Scientist: The target is an AlpA family phage regulatory protein from Agarivorans sp. B2Z047, possibly just one domain of it, and the binder is a nanobody.

Target sequence: MRFITLKEVLKKLSISRSALYLKIQTKQMPQPIKLGARRVAWLEHEIDEVIAILANGRSSDDIQRLVENQINTRKEMLIKMGLDQS

Starting nanobody: QVQLVESGGGLVQAGGSLRLSCAASGRTSSTYAIGWFRQAPGKEREIVGAIGWISGFTYYADSVRGRVTISRDYAQNTVYLQMNSLKPEDTAVYYCAAINFENLKGILRESGYDYWGQGTQVTVSS

Modelled complex:
């Protein structure tokens, strides 16, 4: 599991910061993980999954289901990674 | 609907390797992920790992991490489970299973998977 920065996310998606945060608000992208008071990061695989699903032509409803599943899955994956060093 | 058929199971000595295949047929266009599960005698079925059908993202359970690799051949609609450094405790019936986008509930628990193969036996002798 790898964290990526806002700059890396915007480059992968070829969008503006405001466009990214609108997509997050509308559940078309996963929200970041807080690393500190002023620091956030994204899970690279979550961003890459959204890109792959978009490129496959899936509907916005499918994207929302994917994003909701990504957020729900984070708790379980982070617990398991806490037991295993990656 | 998707149909799944596992193959490649058998008897292998401890320390050996085995590759399982999961052939998917039918309506695979709606598939979100394929998971591998196993059930040892007298135990509950547990996840081994999963792969995103489109994304290729992989997850591995702690008990097998570093010893297994899941891969996908999109042209053949087949998912592979490569198992190395096999131990007697890896003896189980191995199942592949699929989640579709329509009922996506999570990839880490068997309750999230809608379609299941019949299983293939793997026996690891000491």
């Amino acid at each position: 599991m790898r964290f990526i920065t806002l700059k890396e996310v915007l480059k992968k998606l070829s969008i503006s910061r405001s466009a990214l945060y609108l997509k997050i608000q509308t559940k078309q992208m996963p929200q970041p993980i807080k690393l500190g008071a002023r620091r956030v990061a994204w899970l690279e695989h979550e961003i890459d999954e959204v890109i792959a699903i978009l490129a496959n032509g899936r509907s916005s409803d499918d994207i929302q289901r994917l994003v909701e599943n990504q957020i729900n899955t984070r708790k379980e994956m982070l617990i398991k990674m806490g037991l295993d060093q990656s | 609907q998707v149909q799944l058929v596992e193959s490649g199971g058998g008897l292998v000595q401890a320390g050996g390797s085995l590759r399982l295949s999961c052939a998917a047929s039918g309506r695979t266009s709606s598939t979100y992920a394929i998971g591998w599960f196993r059930q040892a005698p007298g135990k509950e079925r547990e996840i081994v790992g999963a792969i995103g059908w489109i994304s290729g993202f992989t997850y591995y359970a702690d008990s097998v991490r570093g010893r297994v690799t899941i891969s996908r051949d999109y042209a053949q609609n087949t998912v592979y489970l490569q198992m190395n450094s096999l131990k007697p405790e890896d003896t189980a019936v191995y199942y592949c299973a699929a989640i579709n986008f329509e009922n996506l509930k999570g990839i880490l628990r068997e309750s999230g998977y809608d379609y299941w193969g019949q299983g293939t036996q793997v026996t690891v002798s000491s």

Where does it sit?

Colleague: On a mostly helical surface, running from the target's H45, E49 and I53 to a stretch between D62 and K80, with M1 and R58 contributing from loops. Numbering is sequential along each chain, without an antibody scheme. All the structures and binding effects here come from prediction and scoring, not measurement.

Scientist: Each variant is compared with the current lead, initially the starting nanobody. What does Y32V do in CDR1?

Colleague: The nanobody's Y32 hydrogen-bonds to the target's E49 and rests against L66. The swap is predicted to weaken binding. No reliable pose emerges, so I can only suggest that valine is too short and nonpolar to replace those contacts.

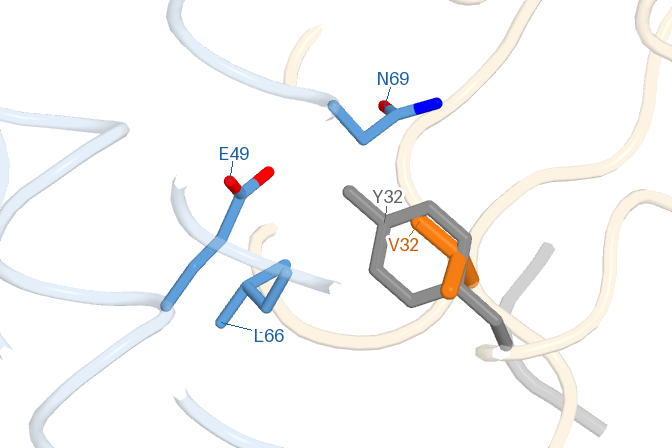
Y32V near target E49, L66 and N69, with the old side chain gray, the new one orange and target residues blue. Dashes in these pictures mark polar contacts in a single prediction; the description keeps to bonds found in a majority of the models.

Scientist: And Y59D, in CDR2?

Colleague: Y59 lies against the target's M77 and K80. This variant is inferior by the score, and its placement is uncertain. Aspartate might seem a partner for the lysine, but it probably cannot replace a broad ring covering methionine.

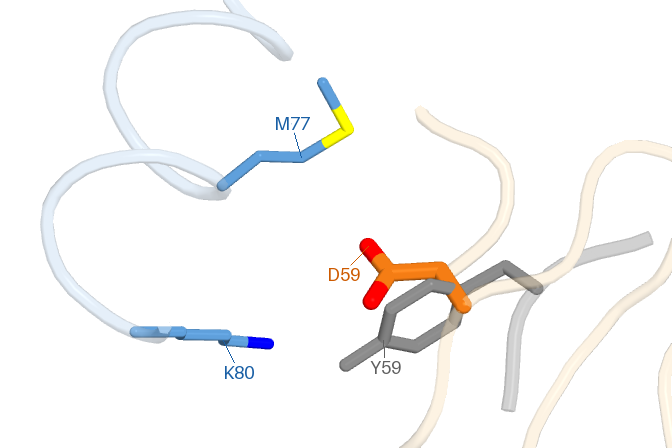
Y59D with target M77 and K80.

Scientist: What about F101L+L104F in CDR3?

Colleague: F101 touches the target's I53, R58 and D62, and L104 touches N69. Predicted binding is essentially unchanged, so the starting design stays. The pose shifts: L101 meets target L66 and makes a backbone hydrogen bond to N69, while F104 spreads over N69, N72 and T73. The nanobody's R109 loses its salt bridge to E76, and gains and losses may simply cancel.

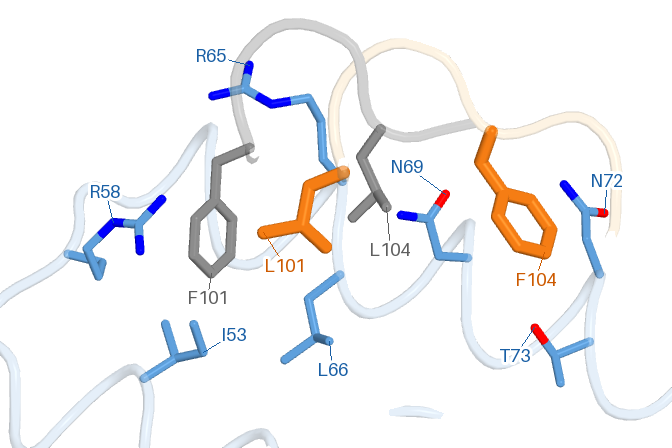
F101L+L104F with target I53, R58, L66, N69, N72 and T73.

Scientist: Suppose the only swap is L104A.

Colleague: That removes the leucine resting on target N69. It is predicted to boost binding, and this variant becomes the current lead. A104 sits against target E68, with its backbone hydrogen-bonded to N72. The nanobody also gains hydrogen bonds from N103's backbone to N69 and from S55 to E49. A smaller side chain plausibly lets the loop's backbone approach the helix.

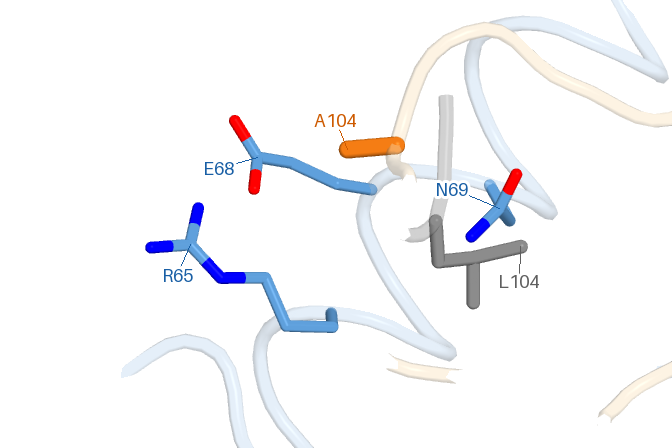
L104A near target R65, E68 and N69, with the old binder laid onto the new pose.

Scientist: With A104 in place, how does F57Y fare?

Colleague: F57, in CDR2, contacts the target's H45 and M77. The score is about level, and the swap is not kept. Y57 retains H45 but not M77, and its added hydroxyl finds no evident partner.

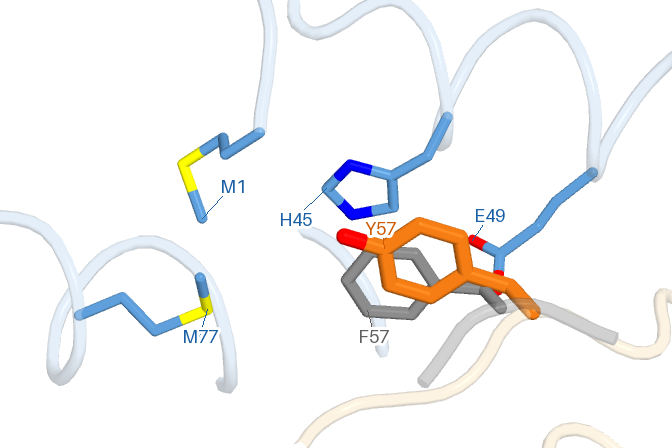
F57Y with target M1, H45, E49 and M77.

Scientist: What happens with Y32D?

Colleague: In the current lead, Y32 leans on target L66 and N69. Aspartate is predicted to diminish binding sharply. There is no trustworthy pose to inspect, but it removes the ring and puts a negative charge near the target's E49, both plausible costs.

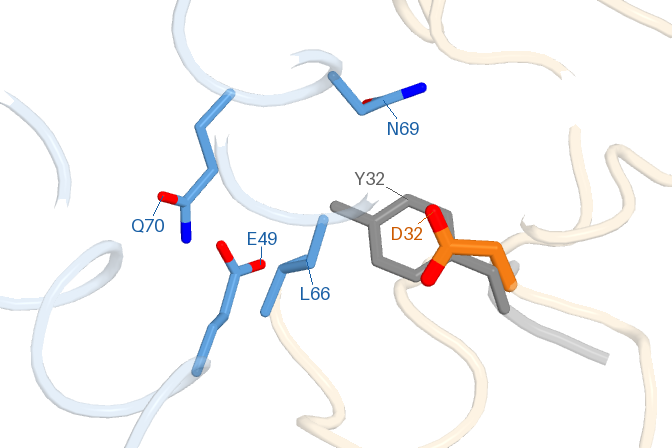
Y32D with target E49, L66, N69 and Q70.

Scientist: And I107T, in CDR3?

Colleague: I107 lies on target T73 and hydrogen-bonds to it through the backbone. This variant is far superior by the score and takes over as the current lead. T107 hydrogen-bonds to target E76. Elsewhere, the nanobody's Y32 gains Q70 and T73, and S55 gains H45, although N103 and A104 lose their new contacts. Threonine keeps a branched shape while adding a hydroxyl, which probably suits this polar patch.

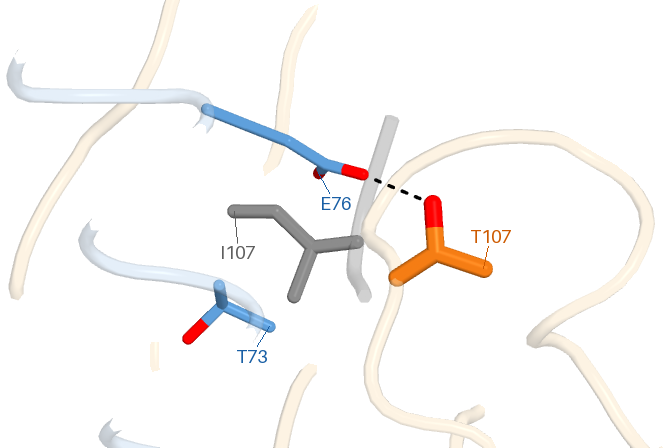
I107T with target T73 and E76, the old binder laid onto the new pose.

Scientist: Now carrying A104 and T107, what does E102N+G106D do?

Colleague: E102 forms a salt bridge with target R58, though it is also near the like-charged D62. G106 makes a backbone hydrogen bond to N69. The pair is predicted to weaken binding greatly. N102 only grazes target R65, and D106 scarcely reaches N72 and T73. The lost salt bridge could be responsible, as could an acid near the target's E76; the two swaps cannot be separated.

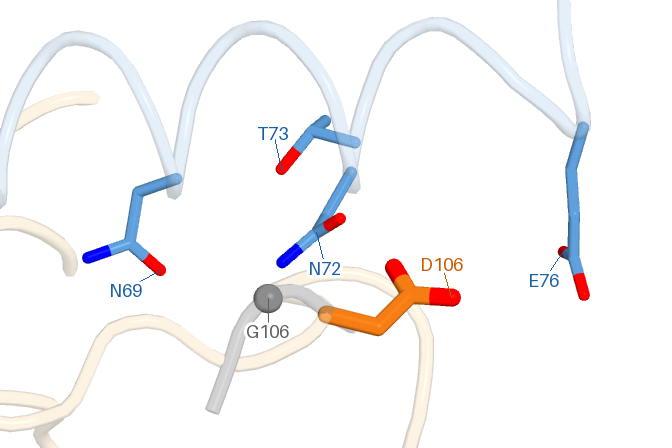
G106D with target N69, N72, T73 and E76.

Scientist: What about G52R in CDR2?

Colleague: G52 has no lasting contact with the target. The swap makes no real difference to the score and is not adopted. R52 does form a salt bridge with target E49 and a hydrogen bond to N69. But the pose moves, the nanobody's F57 loses M77, and Y32 trades Q70 and T73 for R65 and L66, which may offset the gain.

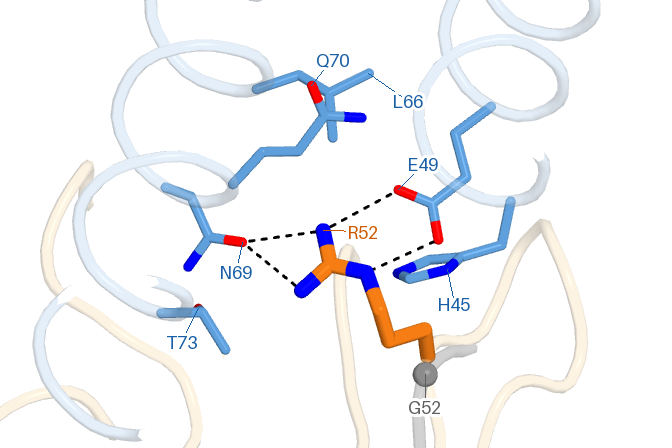
G52R with target H45, E49, L66, N69, Q70 and T73.

Scientist: And E110P?

Colleague: E110, in CDR3, also lacks a consistent target contact. The variant is markedly inferior by the score. Proline makes no steady contact either, so direct interactions don't explain this. It may constrain the loop's backbone unfavorably, and some distant contacts change, including the loss of a hydrogen bond from the nanobody's S30 to target R58.

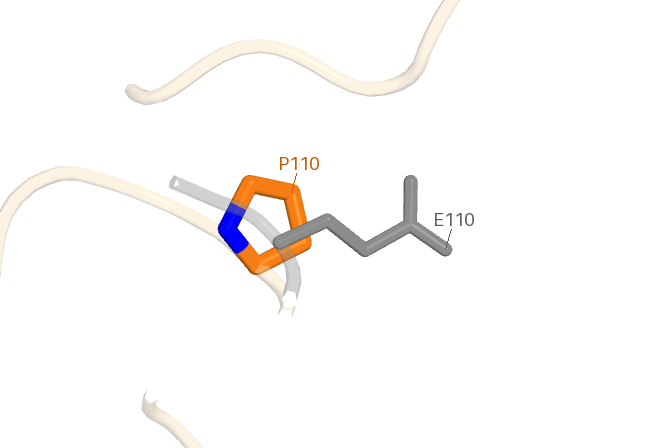
E110P, with no target residue close enough to be drawn.

Scientist: How does L108Y do?

Colleague: L108 nestles against target T73 and M77, with a backbone hydrogen bond to E76. Tyrosine is predicted to diminish binding. Y108 keeps only T73, suggesting that the rigid ring fits beside the methionine less well than leucine does.

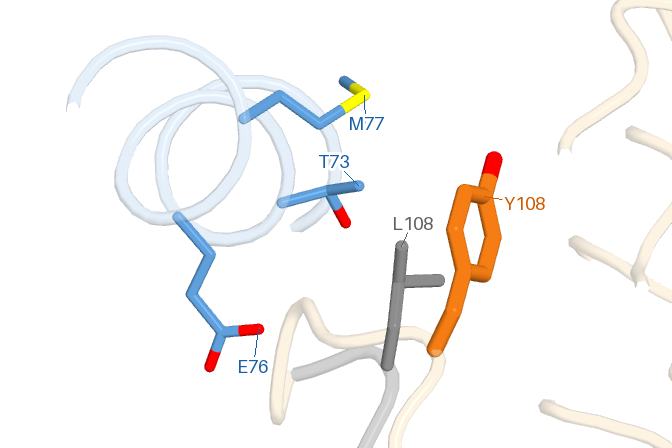
L108Y with target T73, E76 and M77.

Scientist: What of I54V+E102V?

Colleague: I54, in CDR2, contacts target E49 and I53, while E102 has its salt bridge to R58. By the score, this variant is much inferior. V54 merely brushes target A52, and V102 brushes R65. Both hydrophobic packing and a charge pair disappear, and either could matter.

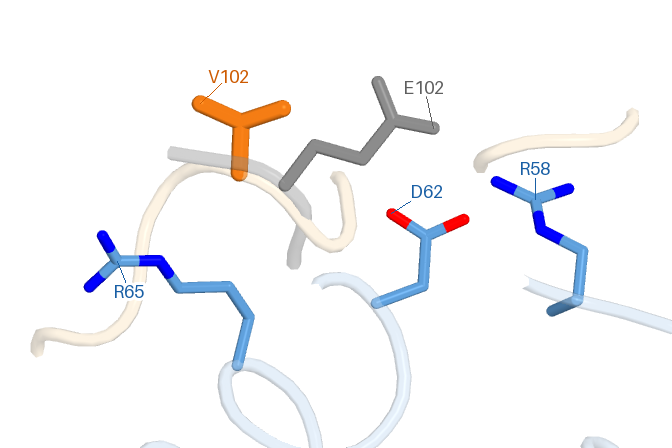
E102V with target R58, D62 and R65.

Scientist: And F57M+K105D?

Colleague: F57 rests on target H45 and M77, and K105, in CDR3, only skims N69. Together the swaps are predicted to weaken binding severely. The pose is too uncertain to assign contacts. Reversing a charge near a surface bearing several glutamates might hurt, but the methionine could also contribute.

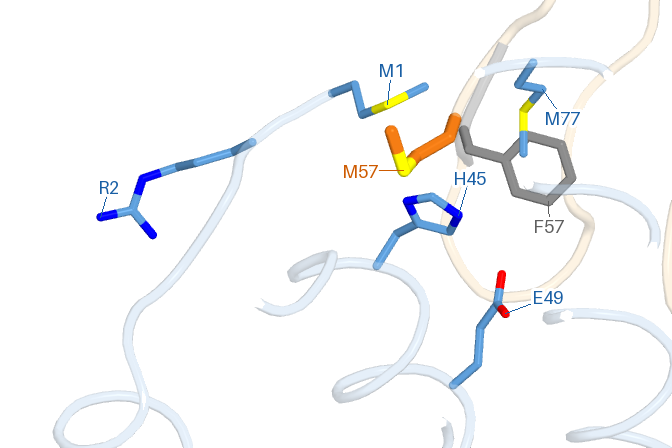
F57M near target M1, R2, H45, E49 and M77, with the variant laid onto the earlier design's pose.

Scientist: What does G52R+F57Q give?

Colleague: Again, G52 has no steady partner and F57 touches target H45 and M77. This combination is predicted to strengthen binding and becomes the current lead. R52 pairs with target E49 and hydrogen-bonds to N69, while Q57 lies against M1 and H45. The nanobody's Y59 also reaches M1, and Y32 settles on R65 and L66. Since G52R alone was neutral, flexible glutamine may accommodate the arginine better than phenylalanine does. There is no variant with F57Q alone to show whether it needs the arginine.

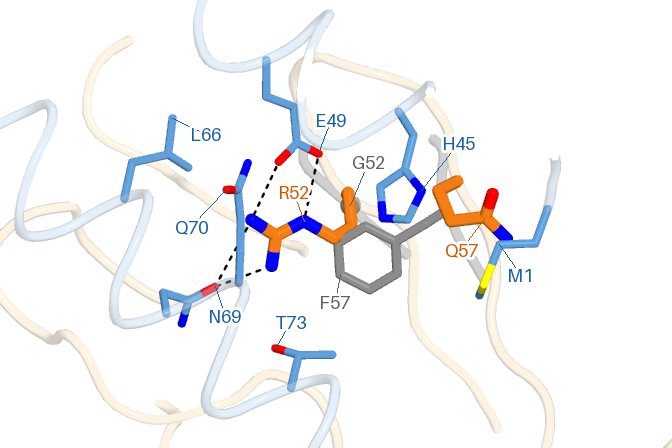
G52R+F57Q with target M1, H45, E49, L66, N69, Q70 and T73.

Scientist: With R52 and Q57 added, how about Y32Q+T107I?

Colleague: Y32 now covers target R65, L66 and N69 and hydrogen-bonds to L66's backbone. T107 sits on T73, with a side-chain hydrogen bond to it and backbone bonds to T73 and E76. The score hardly moves, so the current lead stands. Q32 touches and hydrogen-bonds to N69, while I107 preserves the packing and both backbone bonds. Neither the ring nor the threonine hydroxyl seems indispensable in this setting, although one swap could be masking the other.

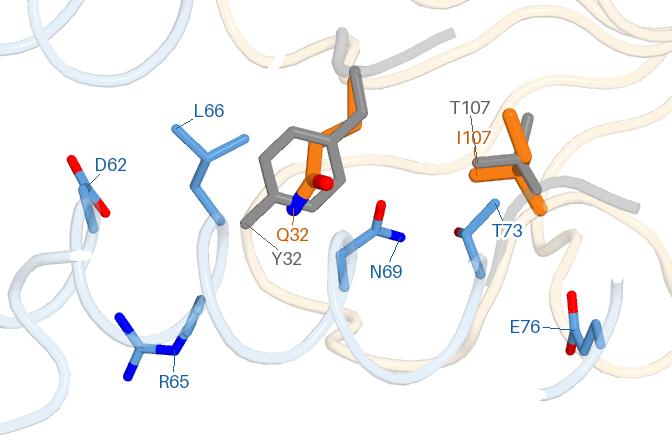
Y32Q+T107I with target D62, R65, L66, N69, T73 and E76.

Scientist: And G106Q?

Colleague: G106 lies in only glancing contact with target N69, N72, T73 and E76. The variant comes out inferior by the score. Q106 presses against N72 and E76, and the nanobody's R109 gains a salt bridge to E76, but T107 and L108 lose their backbone hydrogen bonds to that glutamate. A side chain here probably holds the loop away from the helix.

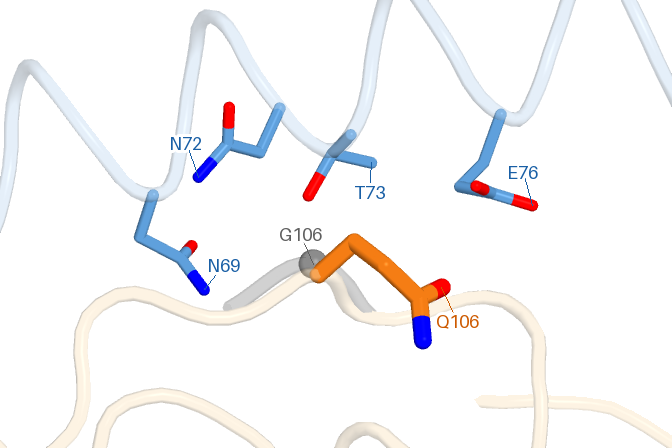
G106Q with target N69, N72, T73 and E76.

Scientist: What about N103Q+L108S?

Colleague: N103 makes slight contact with target N69. L108 lies against E76 and M77, with a backbone hydrogen bond to E76. The pair is predicted to diminish binding substantially. Q103 has no stable contact, and S108 hydrogen-bonds to E76 but leaves M77. That loss echoes L108Y and may be the cause, though N103Q could share the blame.

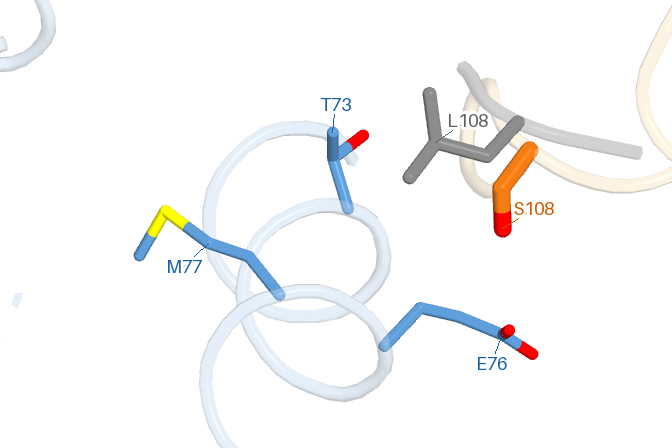
L108S with target T73, E76 and M77.

Scientist: Which design comes out best overall?

Colleague: The one carrying G52R+F57Q+L104A+I107T. It is far superior to the start by the score, and its interface is predicted with confidence.

Final nanobody: QVQLVESGGGLVQAGGSLRLSCAASGRTSSTYAIGWFRQAPGKEREIVGAIRWISGQTYYADSVRGRVTISRDYAQNTVYLQMNSLKPEDTAVYYCAAINFENAKGTLRESGYDYWGQGTQVTVSS

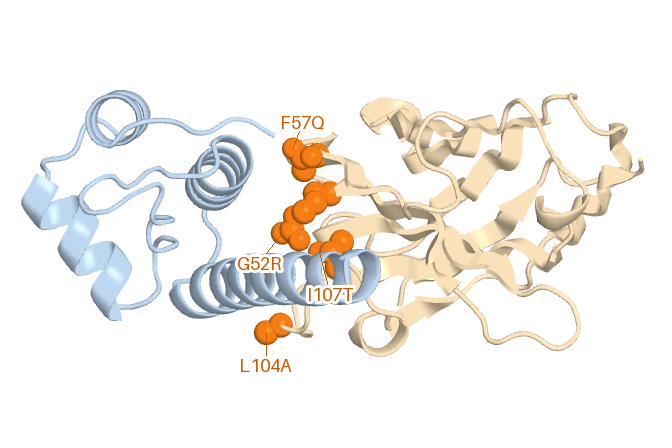
The whole final complex, with the target pale blue, the binder pale orange and side chains that differ from the start as orange spheres.

Scientist: So what does this target want from a binder?

Colleague: The predictions favor a CDR3 whose backbone lies close enough to hydrogen-bond with target N69, N72, T73 and E76. On the nanobody, that means small residues at 104 and 106, threonine at 107, though isoleucine can serve in some settings, and leucine at 108 against target M77.

In CDR2, they favor R52 facing target E49 together with Q57 by M1 and H45, plus Y59 over M77. The nanobody's I54 and F101 cover target I53, though neither is tested alone. Position 32 suits tyrosine against the helix, with glutamine tolerated in one combination.

They disfavor valine or aspartate at 32, aspartate at 59, glutamine at 106, tyrosine at 108 and proline at 110. Replacing E102 or adding acids at 105 or 106 also looks risky, though that evidence comes only from paired swaps.